Mutating a minibinder against a VOC family protein

The target is a VOC family protein from Actinomycetes.

Target sequence: MDVPEHYQHAVIPHIMVDDAAAAIDFYTRAFGASELFRLDGGHGRIVHAEISIEGSTLMLGDPEPPFAPPGATTPVALHVYVPDVDALTERAVAAGAELLAPPADMAYGARQSMLRDPFAHIWIFLTPLDA

Starting minibinder: MSEELIQVYEVDDYIAKLYEEPSDDEDYVKFVLRIYRKEDGEEVEKVEYELPKEFGDYAMKMYFPKLARLWIEEIENQ

Computed backbone of the complex, before any changes:
């Protein structure tokens, strides 16, 4: 079994970001991500990288056809449950994220914020209210 | 110190070879990418990657051809 266990039985997001090295730095500072590894292709280019956010793997790299970073809209939102959405949102905005919706208590029982990161991906962060 | 050849990728005027060897850190593995010019057999590039055994081993093997192409592109653009 050469396929890593955390790749198996999962849908793993693989996002395109313009300047993946800068994106790893941003996700580390803003979202508390941990860099697992990167494969550098010279001159600062990142062929492939993986980070962990709240124990889940996100794959990212510099864009290449047929893939591109998001435009003005995106068909995907990344949902992440975090211990403290208010603290994360404040930290992320300070690091350069655009606040699309501030943290608010939602009727379904979570406190939720929505952010656009500097690479145009949209994130929804959530903290359950019934703890 | 035995490096082990694990993949060969041939493109245009070059042959790229991926080797694996033990790292000084037991939680890591070292990969060595060596690029040779076909015409004279000379090693024209060597790149090392030290990756966590748990996370990077599989991906390195998957992306080796693309890594080789990018390093060859760099050689030709210098």
């Amino acid at each position: 079994m050469d396929v890593p266990e955390h790749y198996q039985h999962a849908v793993i997001p693989h996002i395109m970001v313009d300047d993946a090295a800068a994106a790893i730095d941003f996700y580390t500072r803003a979202f508390g991500a941990s860099e697992l590894f990167r494969l550098d292709g010279g001159h600062g280019r990142i062929v492939h990288a993986e980070i962990s956010i709240e124990g889940s793997t996100l794959m990212l790299g510099d864009p290449e056809p047929p893939f591109a970073p998001p435009g003005a809209t995106t068909p995907v939102a990344l949902h992440v449950y975090v211990p403290d959405v208010d603290a994360l949102t404040e930290r992320a905005v300070a690091a350069g994220a655009e606040l699309l919706a501030p943290p608010a208590d939602m009727a379904y029982g979570a406190r939720q914020s929505m952010l656009r990161d500097p690479f145009a991906h949209i994130w929804i962060f959530l903290t359950p209210l019934d703890a | 110190m035995s490096e082990e050849l694990i993949q060969v990728y041939e493109v245009d005027d070059y042959i790229a070879k991926l080797y694996e060897e033990p790292s000084d850190d037991e939680d890591y593995v070292k990969f060595v990418l060596r690029i040779y010019r076909k015409e004279d057999g000379e090693e024209v590039e060597k790149v090392e990657y030290e990756l966590p055994k748990e996370f990077g081993d599989y991906a390195m093997k998957m992306y080796f051809p693309k890594l080789a192409r990018l390093w060859i592109e760099e050689i030709e653009n210098q």

All structures and changes in binding described here are predictions, not measurements.

1. Y58H+E73S leaves the ranking about where it was. The binder's Y58 lies against target D2, V3, P4 and Y7, whereas histidine keeps only P4. Serine gives up a salt bridge to target R45. These contacts do not explain the lack of change, and the starting design stays.

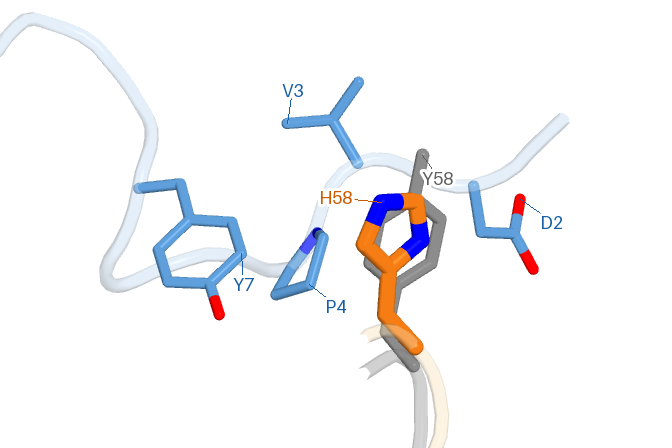
Y58H near target D2, V3, P4 and Y7, with the old side chain gray, the new one orange and target residues blue. In every panel, a dashed line is a polar contact in that particular model; the text goes by what most predictions agree on, which may be fewer bonds.

2. With L70D, the modelled interface improves. Leucine on the binder's helix rested against target R45 and made a backbone hydrogen bond to it. Aspartate forms a salt bridge with that arginine, hydrogen-bonds to the backbone of target G42 and touches G41 and V47. A short acidic side chain seems to suit this polar spot, although binder Y63 and E74 lose some contacts. This becomes the best design so far.

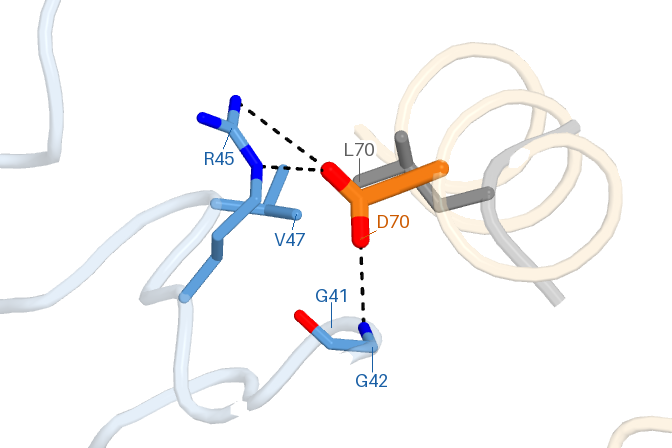
L70D with target G41, G42, R45 and V47.

3. L67H+W71Q ranks far lower. The binder's L67 covered target L39 and V47, while its W71 lay over G41 and G42 and hydrogen-bonded to the D40 backbone. The mutant cannot be placed reliably on the target. Making two hydrophobic positions polar may remove an anchor, but their shares of the damage are unknown.

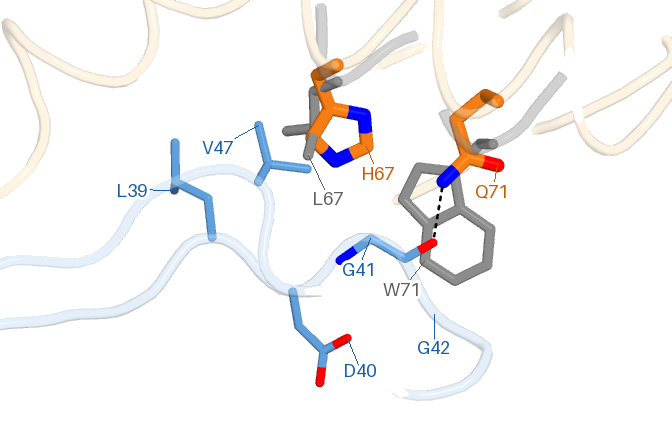
L67H+W71Q beside target L39, D40, G41, G42 and V47.

4. The modelled interface deteriorates with G56A+Y58G. Position 56 hardly reaches the target with either residue. Glycine at 58 trades tyrosine's contacts with target M1, V3, P4 and Y7 for a graze of M1. That loss is a plausible cause, as is glycine's tendency to loosen a helix.

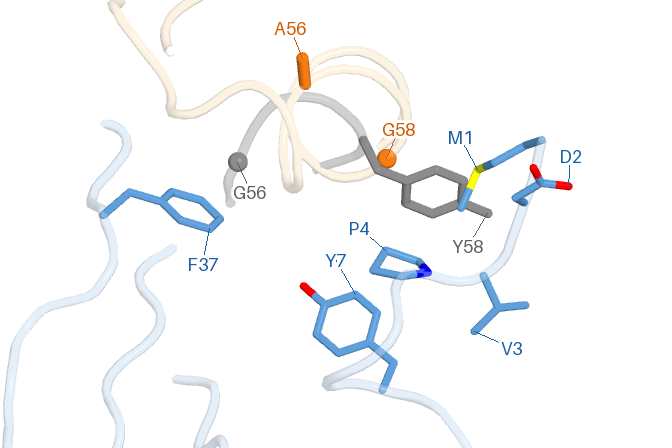
G56A+Y58G with target M1, V3, P4, Y7 and F37.

5. L51Q+Y58I also ranks lower. On the binder's strand, glutamine keeps leucine's contact with target F37 but loses L39. Isoleucine at 58 holds on to target M1, P4 and Y7 and loses V3. Since histidine was tolerated at 58 with fewer contacts, the polar residue at 51 is a reasonable suspect, though not a proven one.

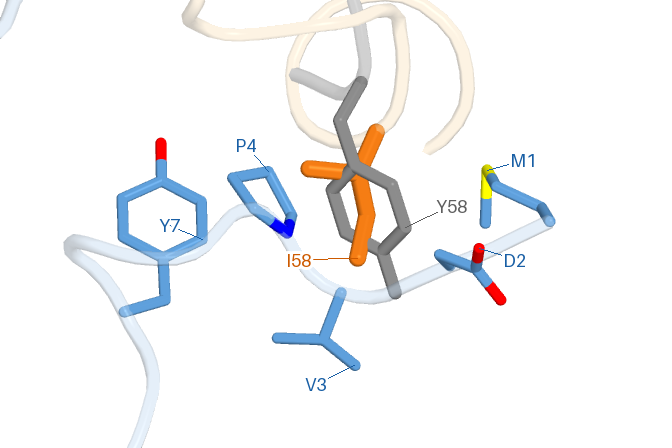
Y58I near target M1, V3, P4 and Y7.

6. E42K+K66V makes little difference and is not kept. The binder's loop position 42 has no lasting contact with the target, whichever charge it carries. Valine at 66 still touches target V47 but gives up lysine's salt bridge to E64, which suggests that this bridge is dispensable.

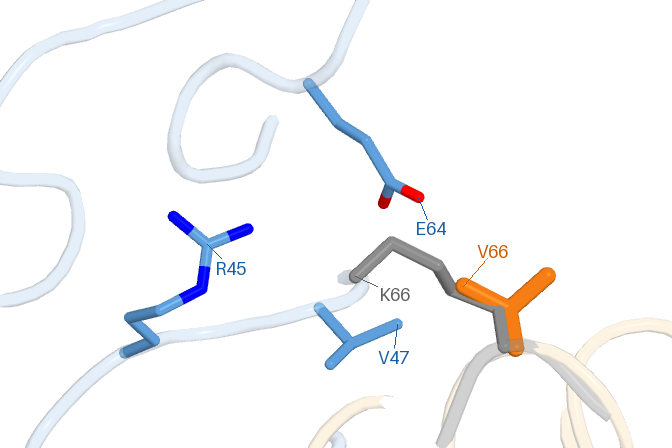
K66V with target R45, V47 and E64.

7. A59R+K66I ranks below the best design so far. Alanine at 59 touched only target F37. Arginine adds contacts with Y7 and M59, a hydrogen bond to Y7 and a salt bridge to E50. Isoleucine at 66, like valine, keeps target V47 and loses E64. The richer contacts do not account for the drop, and either mutation could be responsible.

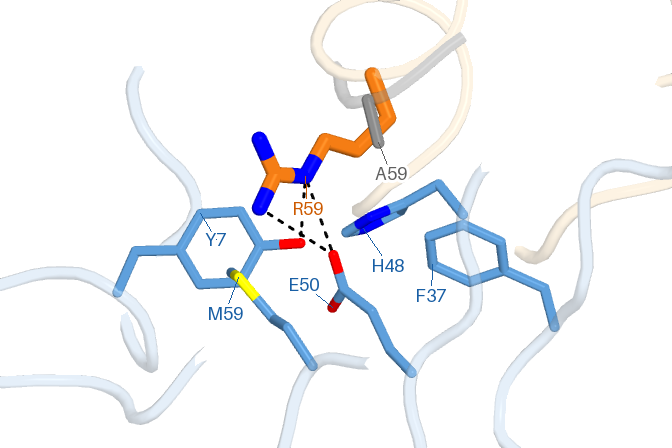
A59R among target Y7, F37, H48, E50 and M59.

8. With F55L+L67Y, the modelled interface deteriorates sharply. In the binder's loop, leucine keeps target L36 but loses phenylalanine's contacts with H6 and F37. Tyrosine at 67 still meets target L39 and V47, yet nearby binder Y63 loses its hydrogen bond to H48. The larger ring may crowd this patch, or the loop's lost packing may be the trouble.

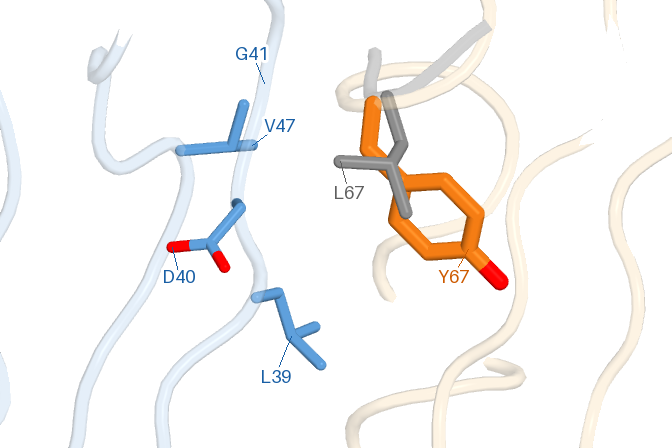
L67Y against target L39, D40, G41 and V47.

9. L67G+D70E ranks lower. Glycine abandons target L39 and only brushes V47. Glutamate at 70 still touches target R45, but lacks aspartate's salt bridge and its hydrogen bond to G42, and it approaches the like-charged target D62. Both the missing hydrophobic side chain and charge repulsion could contribute.

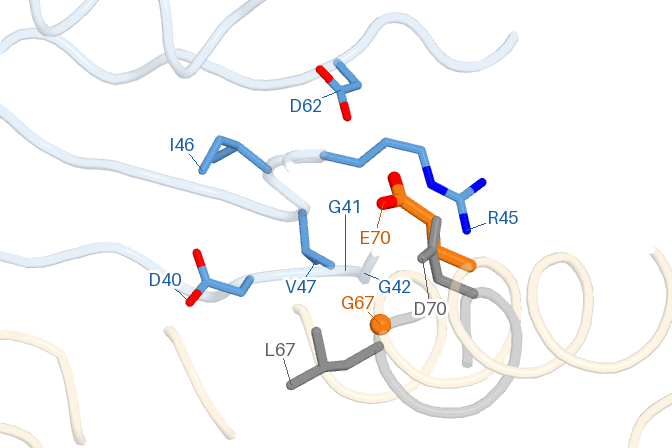
L67G+D70E with target G41, G42, R45, V47 and D62.

10. A59K+N77D ranks higher, and both mutations join L70D in the best design so far. Lysine lies along target Y7 and F37 and forms a salt bridge with E50, a natural fit for a greasy chain with a charged tip. Aspartate at 77 hydrogen-bonds to target H43, where asparagine had no stable contact. Arginine at 59 also reached E50 in a design that ranked lower, so that bridge alone does not guarantee a gain.

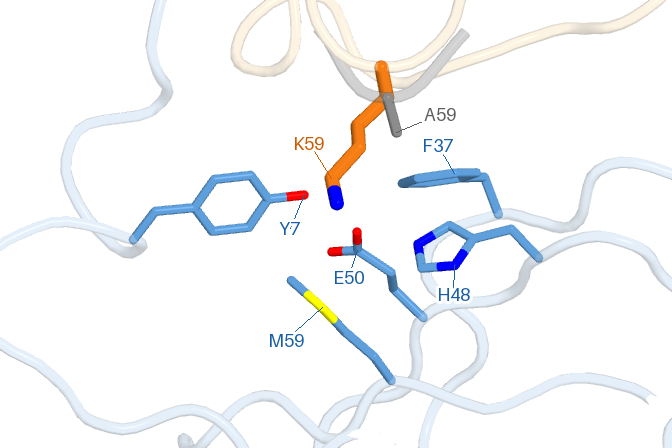
A59K among target Y7, F37, H48, E50 and M59.

11. K66R leaves the modelled interface about as good as before, so lysine stays. Arginine preserves both the contact with target V47 and the salt bridge to E64, as one might expect from another long, positive side chain.

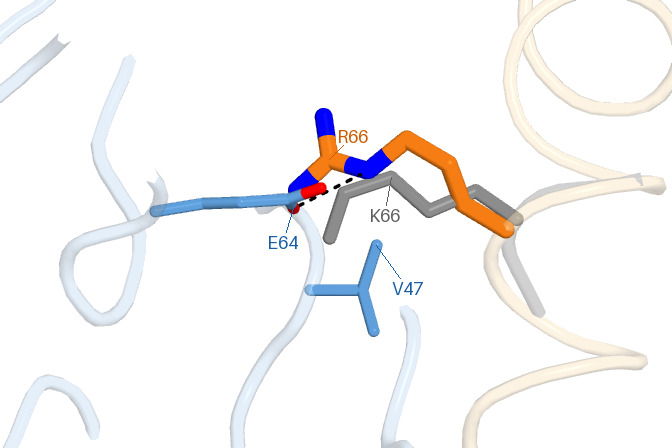
K66R beside target V47 and E64.

12. The ranking holds steady with Y28R+M60A, and neither mutation is carried forward. Arginine on a binder strand gains a hydrogen bond to the backbone of target L36, while alanine gives up methionine's contact with target L39. The two effects may cancel, or both may be minor.

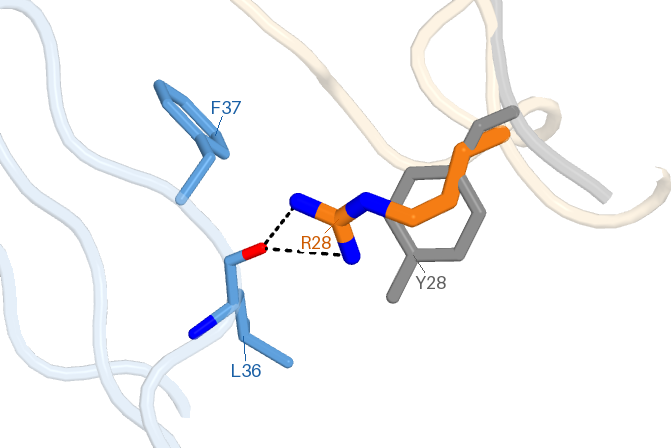
Y28R near target L36 and F37.

13. E21A+F55V improves the modelled interface and becomes the best design so far. Position 21 makes no regular contact with the target before or after. Valine at 55 keeps target Y7 and F37 and exchanges H6 and L36 for P4. Binder L51 regains target L39, and binder Y28 hydrogen-bonds to the L36 backbone. The compact valine may let this region settle more closely, though an indirect effect of E21A is possible. The gain comes even as binder D70 loses its bonds to G42 and R45.

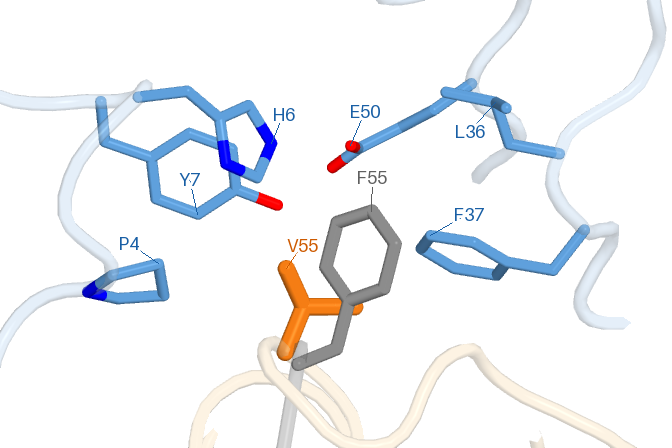
F55V with target P4, H6, Y7, L36, F37 and E50.

14. E54K ranks about the same and is set aside. Glutamate in the binder's loop skimmed target P4 and H6, and lysine rests against H6. Neither forms a salt bridge, which may be why reversing the charge matters so little.

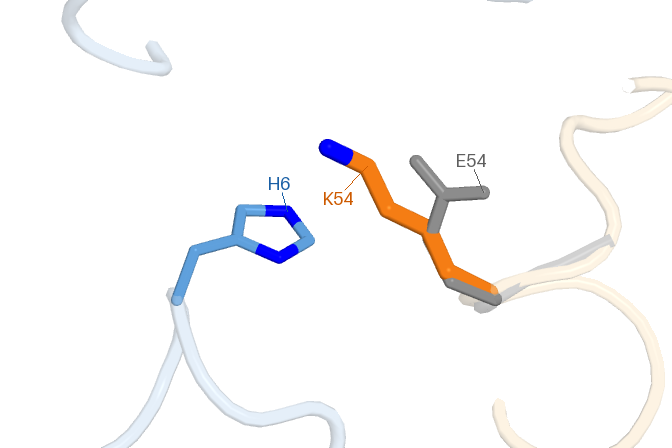
E54K next to target H6.

15. The ranking falls steeply with P52I+L67I. Isoleucine at 52 loses proline's contact with target F37, and binder Y28, Y49 and V55 each shed a contact too. Isoleucine at 67 keeps target L39 and V47, although its branching near the backbone suits a helix less well than leucine. New salt bridges from binder D70 and E73 to R45 do not rescue the design.

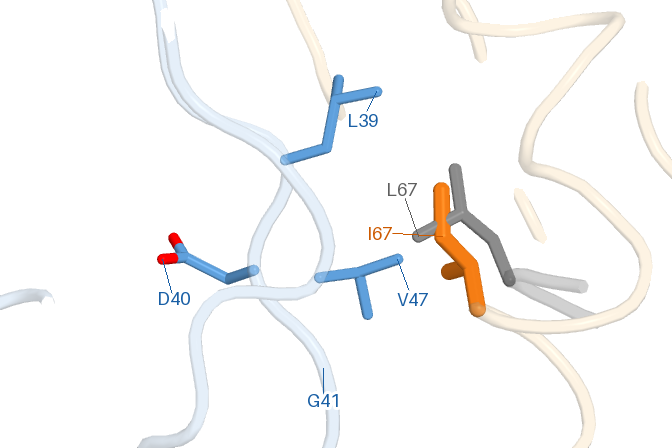
L67I against target L39, D40, G41 and V47.

16. With L51F, the modelled interface deteriorates. Phenylalanine touches target F37 and L39 just as leucine did, but binder V55 loses P4 and Y7, and binder Y28 loses its hydrogen bond to L36. Despite a few new contacts elsewhere, the bulkier ring appears to disturb its neighbours' fit.

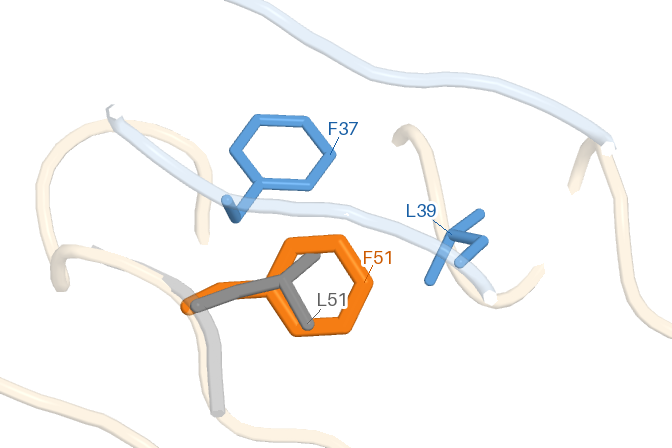
L51F with target F37 and L39.

17. I15T has no clear effect on the ranking and is not kept. Neither side chain at this binder strand position makes a lasting contact with the target.

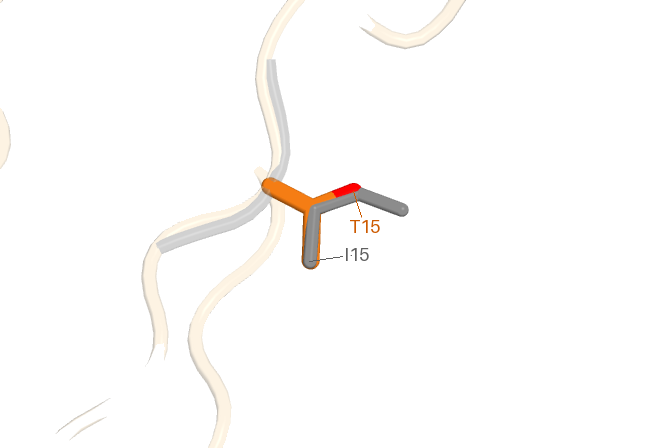
I15T, with no target residue close enough to be drawn.

18. P52Y ranks lower. Proline sat against target F37, whereas tyrosine only grazes L36. Isoleucine lost the same contact, so proline probably helps by fitting against F37, and perhaps by holding the end of the binder's strand in shape.

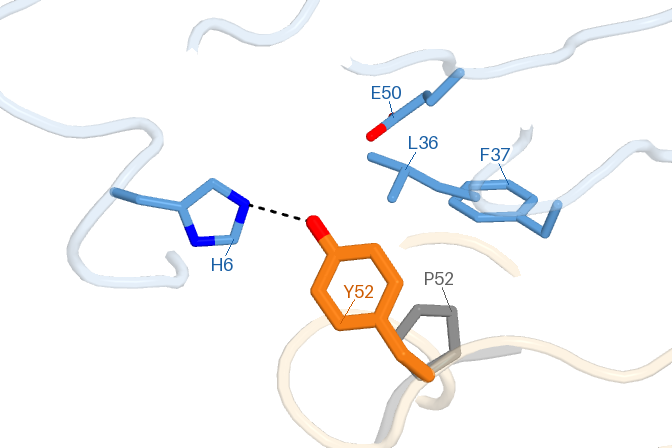
P52Y near target H6, L36, F37 and E50.

19. Y63F leaves the ranking essentially unchanged, and tyrosine stays. Phenylalanine keeps the contacts with target L39, V47 and H48 and drops only the hydrogen bond to H48. The ring therefore seems to matter more than its hydroxyl.

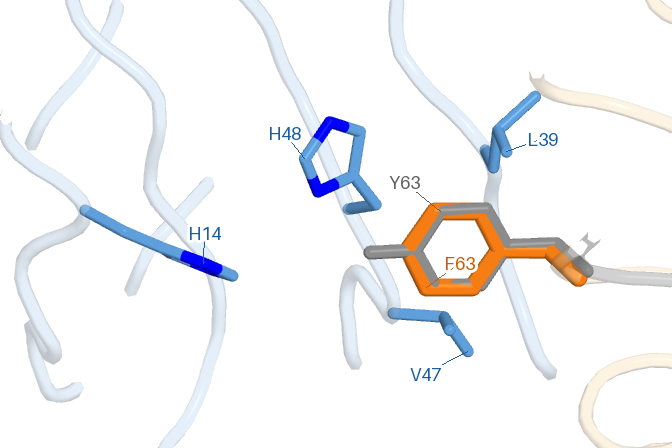
Y63F with target H14, L39, V47 and H48.

The best design overall is design 13, which carries E21A+F55V+A59K+L70D+N77D. It ranks far higher than the start, and its interface is predicted with confidence.

Final sequence: MSEELIQVYEVDDYIAKLYEAPSDDEDYVKFVLRIYRKEDGEEVEKVEYELPKEVGDYKMKMYFPKLARDWIEEIEDQ

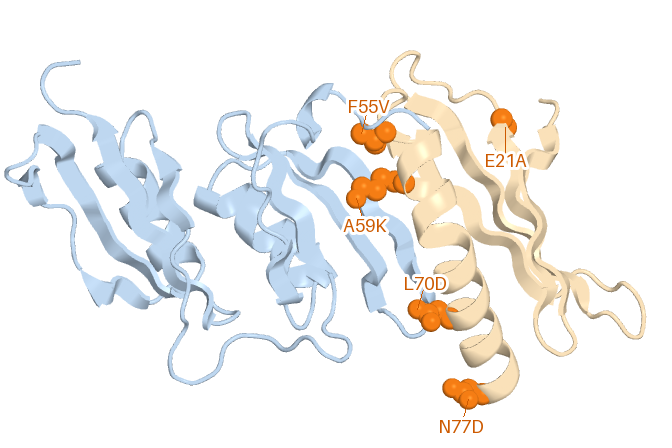
The final complex, with the target pale blue, the binder pale orange and side chains that differ from the start as orange spheres.

The predictions favor a closely fitted hydrophobic cover for target F37, L39 and V47. On the binder, that means leucine at 51, proline at 52, valine at 55, an aromatic ring at 63 and leucine at 67. Every design that replaced L67 ranked lower, though each carried a second mutation. Binder Y58 covers the target's N-terminal residues, while Y49 and W71 hydrogen-bond to the backbone of target D40.

Around this core, the predictions favor lysine at 59 reaching target E50, aspartate at 77 by H43, and aspartate at 70 by G41. Of these, only L70D was tested alone, and its salt bridge does not persist in the final model. Binder positions 15, 42, 54 and 66 look comparatively tolerant. The changes to avoid are large rings at 51 or 52 and, on the weaker evidence of paired mutations, polar residues at 51 or 67 and glycine at 58 or 67.